Interviewer: The target is a lasso peptide biosynthesis PqqD family chaperone from Micromonosporaceae.

Target sequence: MTLRLHDDIVLNETEYGAVLLNQRRGTYWQLNPTGTAIIKAMLENDDVEATAKVLAERFDVDFERACQDVRSLVAEMQAAGAFR

Starting nanobody sequence: QVQLQESGGGLVQAGGSLRLSCAASGSSISNYRMGWYRQAPGKEREQVAGISSGGSIYYADSVKGRFTISRDNDTVYLQMNSLKPEDTAVYYCAAERKRISPFILAAAYWGQGTQVTVSS

Here is the predicted structure of the unmutated complex.
Amino acid sequence: MTLRLHDDIVLNETEYGAVLLNQRRGTYWQLNPTGTAIIKAMLENDDVEATAKVLAERFDVDFERACQDVRSLVAEMQAAGAFR
Amino acid sequence: QVQLQESGGGLVQAGGSLRLSCAASGSSISNYRMGWYRQAPGKEREQVAGISSGGSIYYADSVKGRFTISRDNDTVYLQMNSLKPEDTAVYYCAAERKRISPFILAAAYWGQGTQVTVSS
């Protein structure tokens, strides 16, 4: 099952990251470039390890730390109601 | 997830008072900047009051001296005194926090709103 945004939520890319906006409730999350890369990759492939590899290469971070960051951000956004 | 619910709105005569409450659930708002906003029909939503997590307070010029914002744990209040017909609007509570994590720079949550109507 592919990770998908909640029906009310849109992702709007910005020059320096992205904003996820719940259009019905008005809530939003402003992401930095790293967080944006994580969420976009997870929405495309729902693959923690593949996402973490890209993150580690792009942002010069340890792979195991990147896996933890990917899981943590997705879990936080899921608890906040961002995904189906 | 922070959920906000306003209460305390209603109909009041000019010169009267109302106390709005904003109850937070789901997560604590102790580290959030809280604000009260209002929107009259056909107008843009405007911030009328705010209170930072550190206690710094903001008031719009139009309500300064008449409105008082305060917070108590997971509830935020707006005491509205000397109400005028031009204060008629839907009042919204909002919570904003910055630097939530290494990846989330800011988030904001809004309540559903409570109607305040001030009759002349």

Designer: Every structure and change in binding here is computed rather than measured.

Interviewer: Rank Ile104→Gln, in the binder's CDR3 loop, against the starting design: which binds more strongly?

Designer: The starting design is predicted to, so it remains the incumbent, our best so far. Neither has a reliable pose, so contacts can't explain the preference for hydrophobic isoleucine.

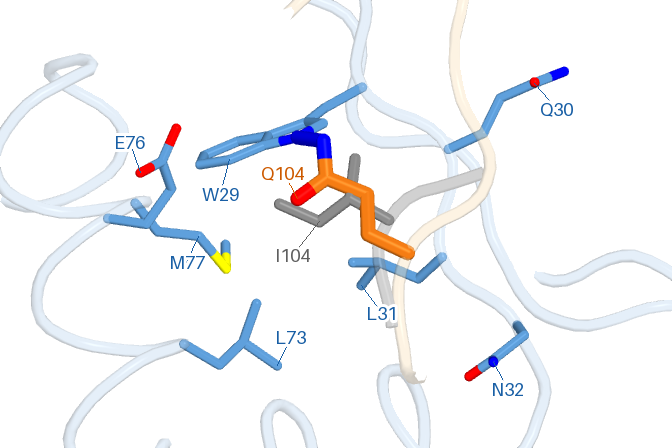
Ile104→Gln, with the old side chain gray, the new one orange, and target residues including Trp29, Leu73 and Met77 blue. Each close-up shows one of several predicted models, with close polar atoms joined by dashes; a bond that most other predictions lack is treated as absent in the text.

Interviewer: What's Tyr109→His, also in CDR3, likely to do to binding?

Designer: Diminish it, the prediction says, so tyrosine stays. Histidine offers a smaller, more polar ring, but both poses are too uncertain to say why that matters.

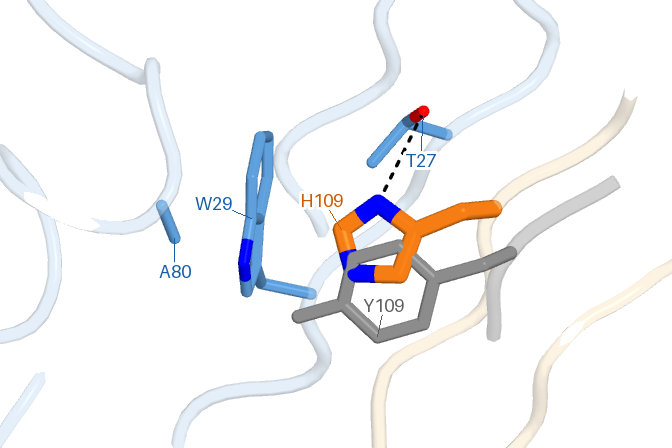
Tyr109→His with target Thr27, Trp29 and Ala80.

Interviewer: Is binding impaired by Ala108→Leu, next door?

Designer: No, predicted binding is enhanced, and this mutant becomes the incumbent. A credible pose emerges, with binder Leu108 making a backbone-to-backbone hydrogen bond to target Tyr28 and resting against that residue. The larger hydrophobic side chain may help settle CDR3 along the target's strand.

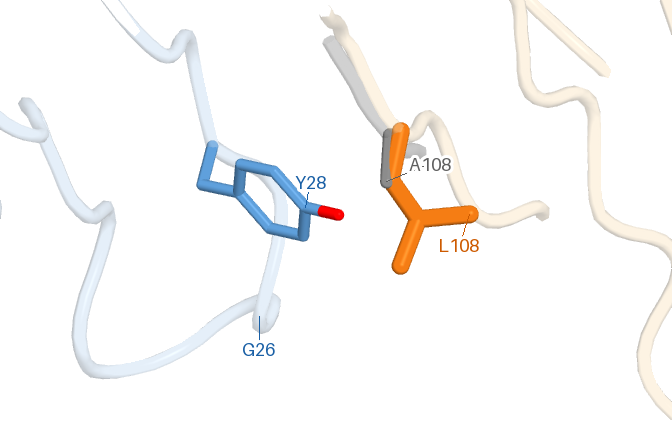
Ala108→Leu with target Gly26 and Tyr28.

Interviewer: Where does the CDR3 mutant Leu105→Ile stand relative to the incumbent?

Designer: Ahead in predicted binding, so it carries forward. Leucine touches target Gln30, Leu31 and Asn32, whereas isoleucine touches only Gln30, keeping the backbone hydrogen bond to it. Isoleucine branches close to the backbone and favors an extended strand, which may matter more than the lost contacts.

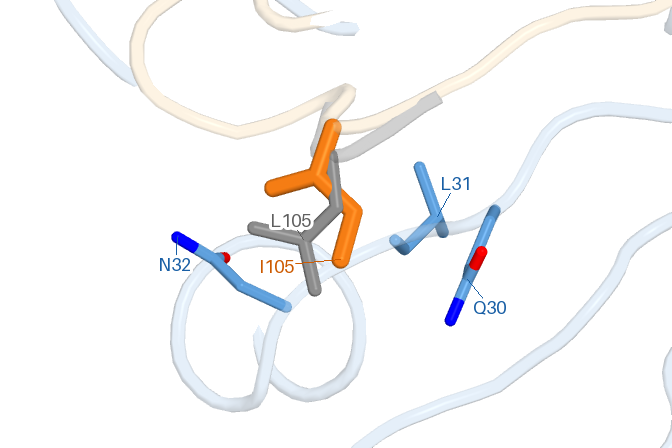
Leu105→Ile with target Gln30, Leu31 and Asn32.

Interviewer: Is Ile105→Tyr, at the same position, an upgrade?

Designer: No, it's a large predicted downgrade, and isoleucine stays. The pairing with target Gln30 gives way to an uncertain pose. Perhaps an aromatic ring is too bulky where the backbones meet.

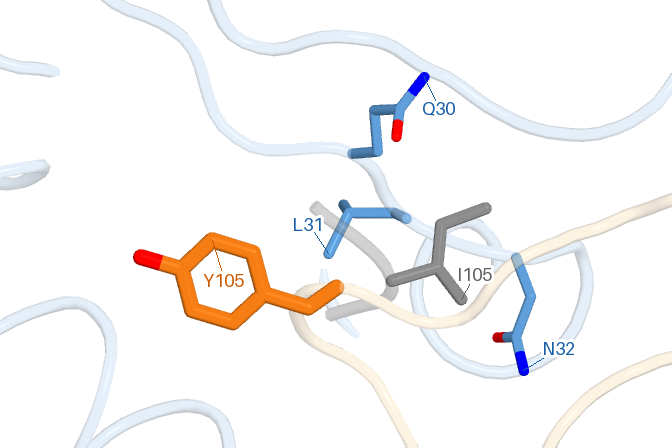
Ile105→Tyr with target Gln30, Leu31 and Asn32.

Interviewer: Is binding lower or higher after Ala107→Leu in CDR3?

Designer: Much lower, as modelled, so alanine stays. Its methyl group lies against target Trp29, and with leucine the binder has no dependable placement. There is probably little room beside that ring.

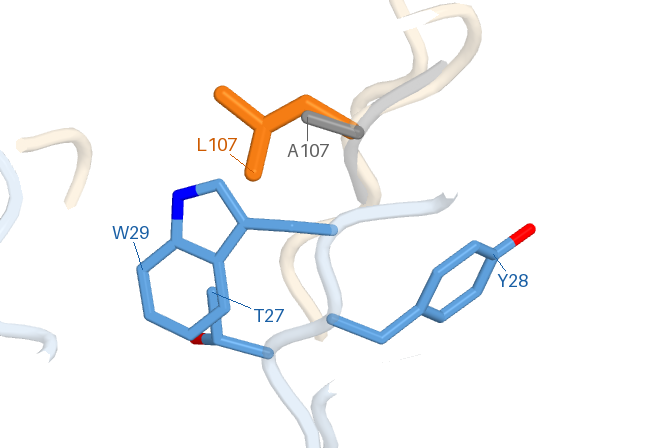
Ala107→Leu with target Thr27, Tyr28 and Trp29.

Interviewer: Rank Ile100→Val, earlier in CDR3, against the incumbent.

Designer: The mutant is predicted to bind more strongly and takes over. Isoleucine has no consistent target contact, while the shorter valine just grazes Glu76 on a target helix. Meanwhile, binder Ile104 loses its packing against target Leu31, and binder Ala107 eases off target Trp29. These contacts don't readily explain the gain.

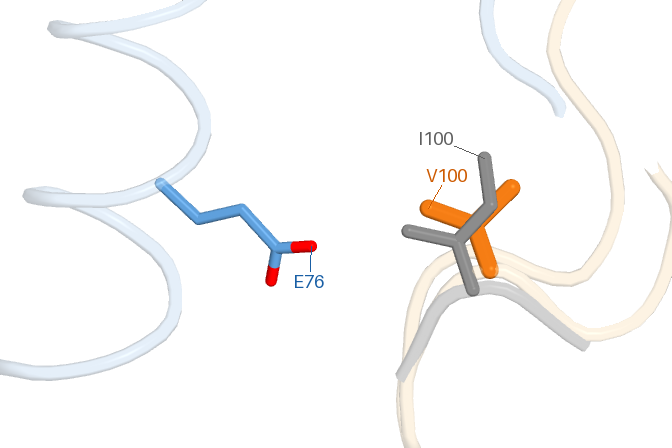
Ile100→Val with target Glu76.

Interviewer: What's Ala106→Glu in CDR3 likely to do?

Designer: Sharply diminish predicted binding, so it's dropped. Alanine's backbone hydrogen-bonds to that of target Gln30, while the mutant finds no convincing pose. A long, charged side chain may be hard to accommodate so near the target's strand.

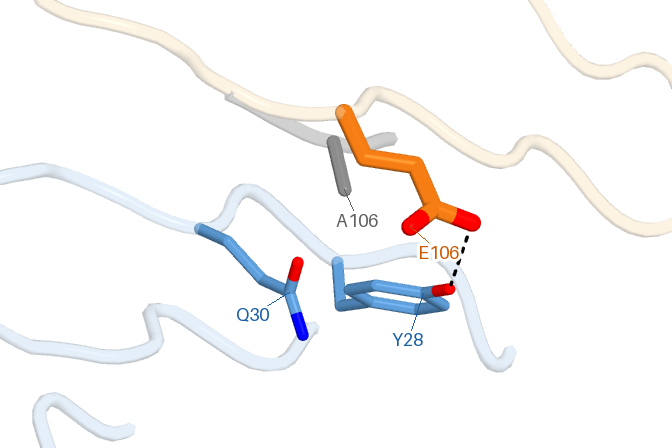
Ala106→Glu with target Tyr28 and Gln30.

Interviewer: Is binding impaired by the neighboring mutation Ala107→Gly?

Designer: Yes, severely in the prediction, and the incumbent holds. Alanine now only brushes target Tyr28 and Trp29, yet removing its methyl leaves the pose uncertain. Glycine may make the loop too flexible. Since leucine also fares badly, this position seems to need both smallness and some backbone restraint.

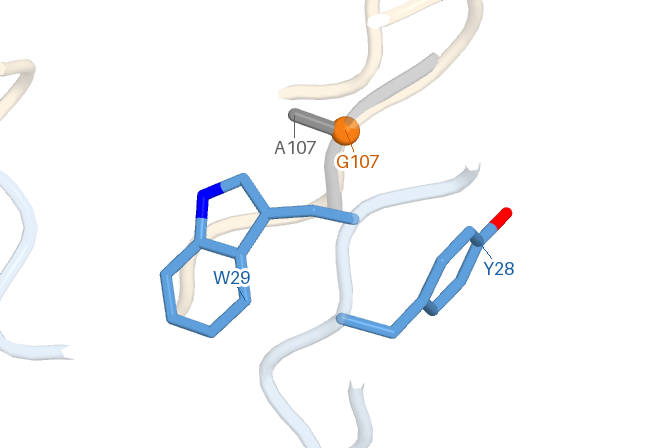
Ala107→Gly with target Tyr28 and Trp29.

Interviewer: Where does Ser101→Pro, in CDR3, stand?

Designer: Far behind the incumbent in computed binding, so serine stays. Serine hydrogen-bonds to target Glu76, whereas the mutant can't be placed reliably. Proline has neither a hydroxyl nor a backbone NH to offer a carboxylate, and it restricts the loop's shape. Either could be responsible.

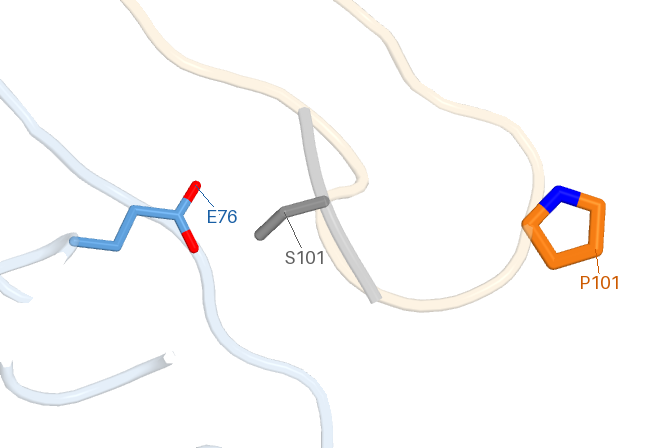
Ser101→Pro, laid onto the incumbent's pose, with target Glu76.

Interviewer: Is Ser28→Thr in the binder's CDR1, together with Leu108→Ser in CDR3, an upgrade?

Designer: No, it's a predicted downgrade, and neither is kept. Binder position 28 makes no lasting target contact either way. Ser108 retains the backbone bond and contact with target Tyr28. Binder Glu96 even gains a hydrogen bond to that tyrosine, and binder Ile104 regains target Leu31. Losing leucine's hydrophobic surface could outweigh these additions, but the two mutations can't be separated.

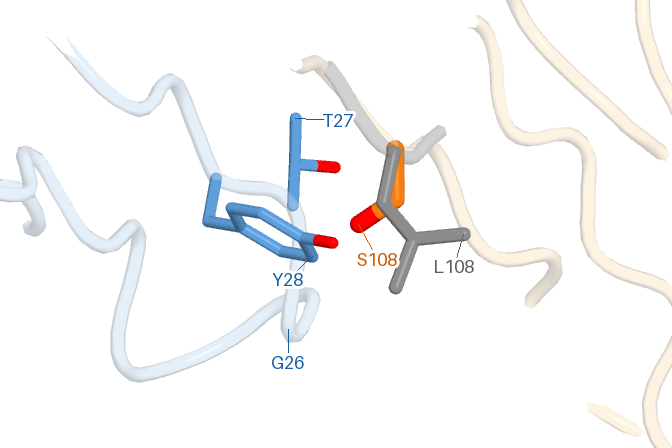
Leu108→Ser with target Gly26, Thr27 and Tyr28.

Interviewer: Is binding lower or higher after Ala106→Val in CDR3?

Designer: Much lower in the prediction, so alanine remains. The backbone bond to target Gln30 survives, so the contacts give no clear cause. Taken with the glutamate result, this suggests that the position tolerates little extra bulk, charged or not.

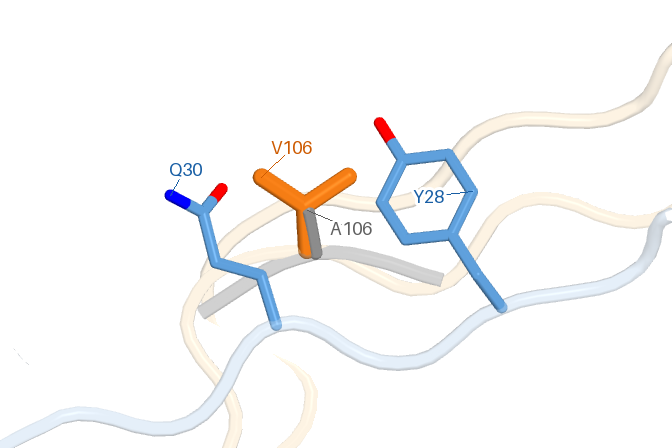
Ala106→Val with target Tyr28 and Gln30.

Interviewer: Rank the CDR3 pair Ile104→Lys and Ala106→Val against the incumbent.

Designer: The incumbent is predicted to bind far more strongly and stays. Its Ile104 nestles among target Trp29, Leu73, Glu76 and Met77, and its Ala106 pairs with target Gln30, while the mutant has no trustworthy pose. Lysine's charge plausibly suits that largely hydrophobic patch poorly, but Ala106→Val is very damaging alone, so lysine's share is unknown.

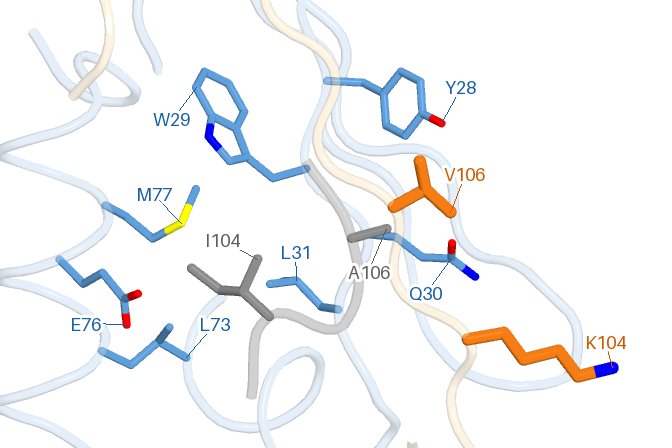
Ile104→Lys and Ala106→Val, laid onto the incumbent's pose, with target residues including Trp29, Gln30, Leu73 and Met77.

Interviewer: What are Ile105→Leu and Leu108→Met, both in CDR3, likely to do together?

Designer: Diminish modelled binding, so both are dropped. Leu105 keeps its hold on target Gln30 and again reaches Leu31 and Asn32. Met108 preserves the backbone bond and packing with target Tyr28, and binder Ala107 settles back against target Trp29. Broader contact again brings no benefit. The result fits the earlier preference for isoleucine at 105, leaving methionine's own effect unresolved.

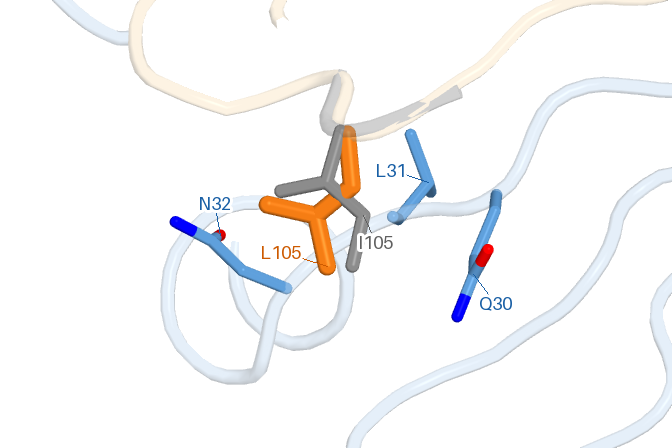
Ile105→Leu with target Gln30, Leu31 and Asn32.

Interviewer: Is binding impaired by Phe103→Gly with Ile105→Val, in the same loop?

Designer: Yes, the predicted loss is large, and the incumbent holds. Binder Phe103 lies against Thr34, Gly35, Ile38, Asp69 and Leu73 on the target's helices. Glycine gives up all that packing and keeps only the backbone bond to target Asn32. Val105 still pairs with and touches target Gln30, and also meets Asn32.

The pose shifts, bringing binder Tyr109 against target Ala80 and breaking the hydrogen bonds from binder Ser101 to target Glu76 and binder Pro102 to target Asn32. Losing the aromatic ring is a plausible cause, though neither mutation appears alone.

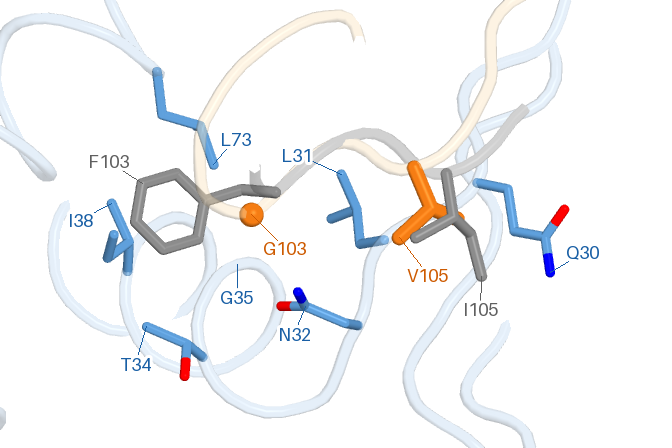
Phe103→Gly and Ile105→Val with target residues including Gln30, Asn32, Ile38 and Leu73.

Interviewer: Where does the binder stand with Asn31→Leu in CDR1 and Tyr58→Asn in CDR2?

Designer: Ahead of the incumbent in predicted binding, so both are kept. Neither position touches the target consistently, before or after. The contacts don't explain the gain, and neither mutation can take the credit alone.

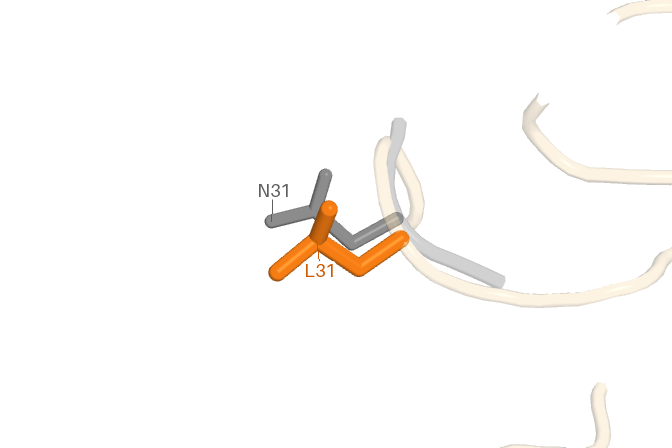
The binder's Asn31→Leu, with no target residue close enough to be drawn.

Interviewer: Which design is best overall?

Designer: That mutant, which carries Asn31→Leu, Tyr58→Asn, Ile100→Val, Leu105→Ile and Ala108→Leu. Its predicted binding is far better than the starting design's, and its interface is modelled with confidence.

Final sequence: QVQLQESGGGLVQAGGSLRLSCAASGSSISLYRMGWYRQAPGKEREQVAGISSGGSINYADSVKGRFTISRDNDTVYLQMNSLKPEDTAVYYCAAERKRVSPFIIAALYWGQGTQVTVSS

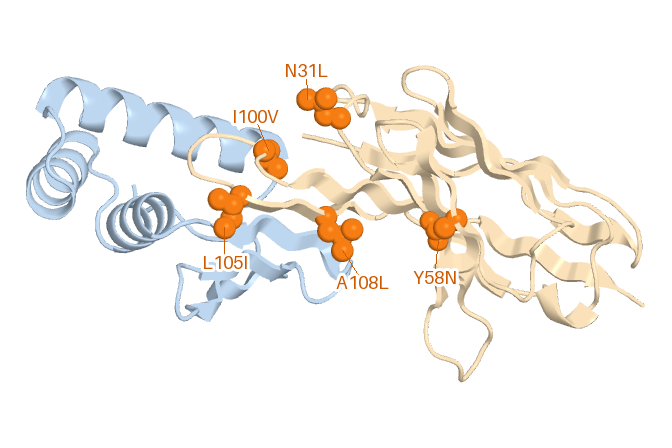
The whole final complex, with the target pale blue, the binder pale orange, and side chains that differ from the start as orange spheres.

Interviewer: What does this target want from a binder?

Designer: The predictions favor a CDR3 that runs along the target's strand, backbone to backbone. Binder Phe103 pairs with target Asn32, Ile105 and Ala106 with target Gln30, and Leu108 with target Tyr28.

For side chains, they favor isoleucine at 105, hydrophobic leucine at 108, small alanines at 106 and 107, and valine over isoleucine at 100. The best design also keeps aromatic Phe103 against the helices, hydrophobic Ile104 between strand and helix, and Ser101 as a hydrogen-bond partner for target Glu76. Binder Tyr109 lies against target Thr27 and Trp29, hydrogen-bonding to the latter. From the framework, Gln1 meets target Ala79 and Ala80, and Trp110 meets target Gly26.

The predictions argue against extra bulk at binder positions 106 and 107, glycine at 107, tyrosine at 105 and proline at 101. Less conclusively, they disfavor polar replacements at 104 and 108, histidine at 109, and removing the ring at 103. Throughout, they seem to reward side chains that suit the backbone pairing more than ones that simply add contacts.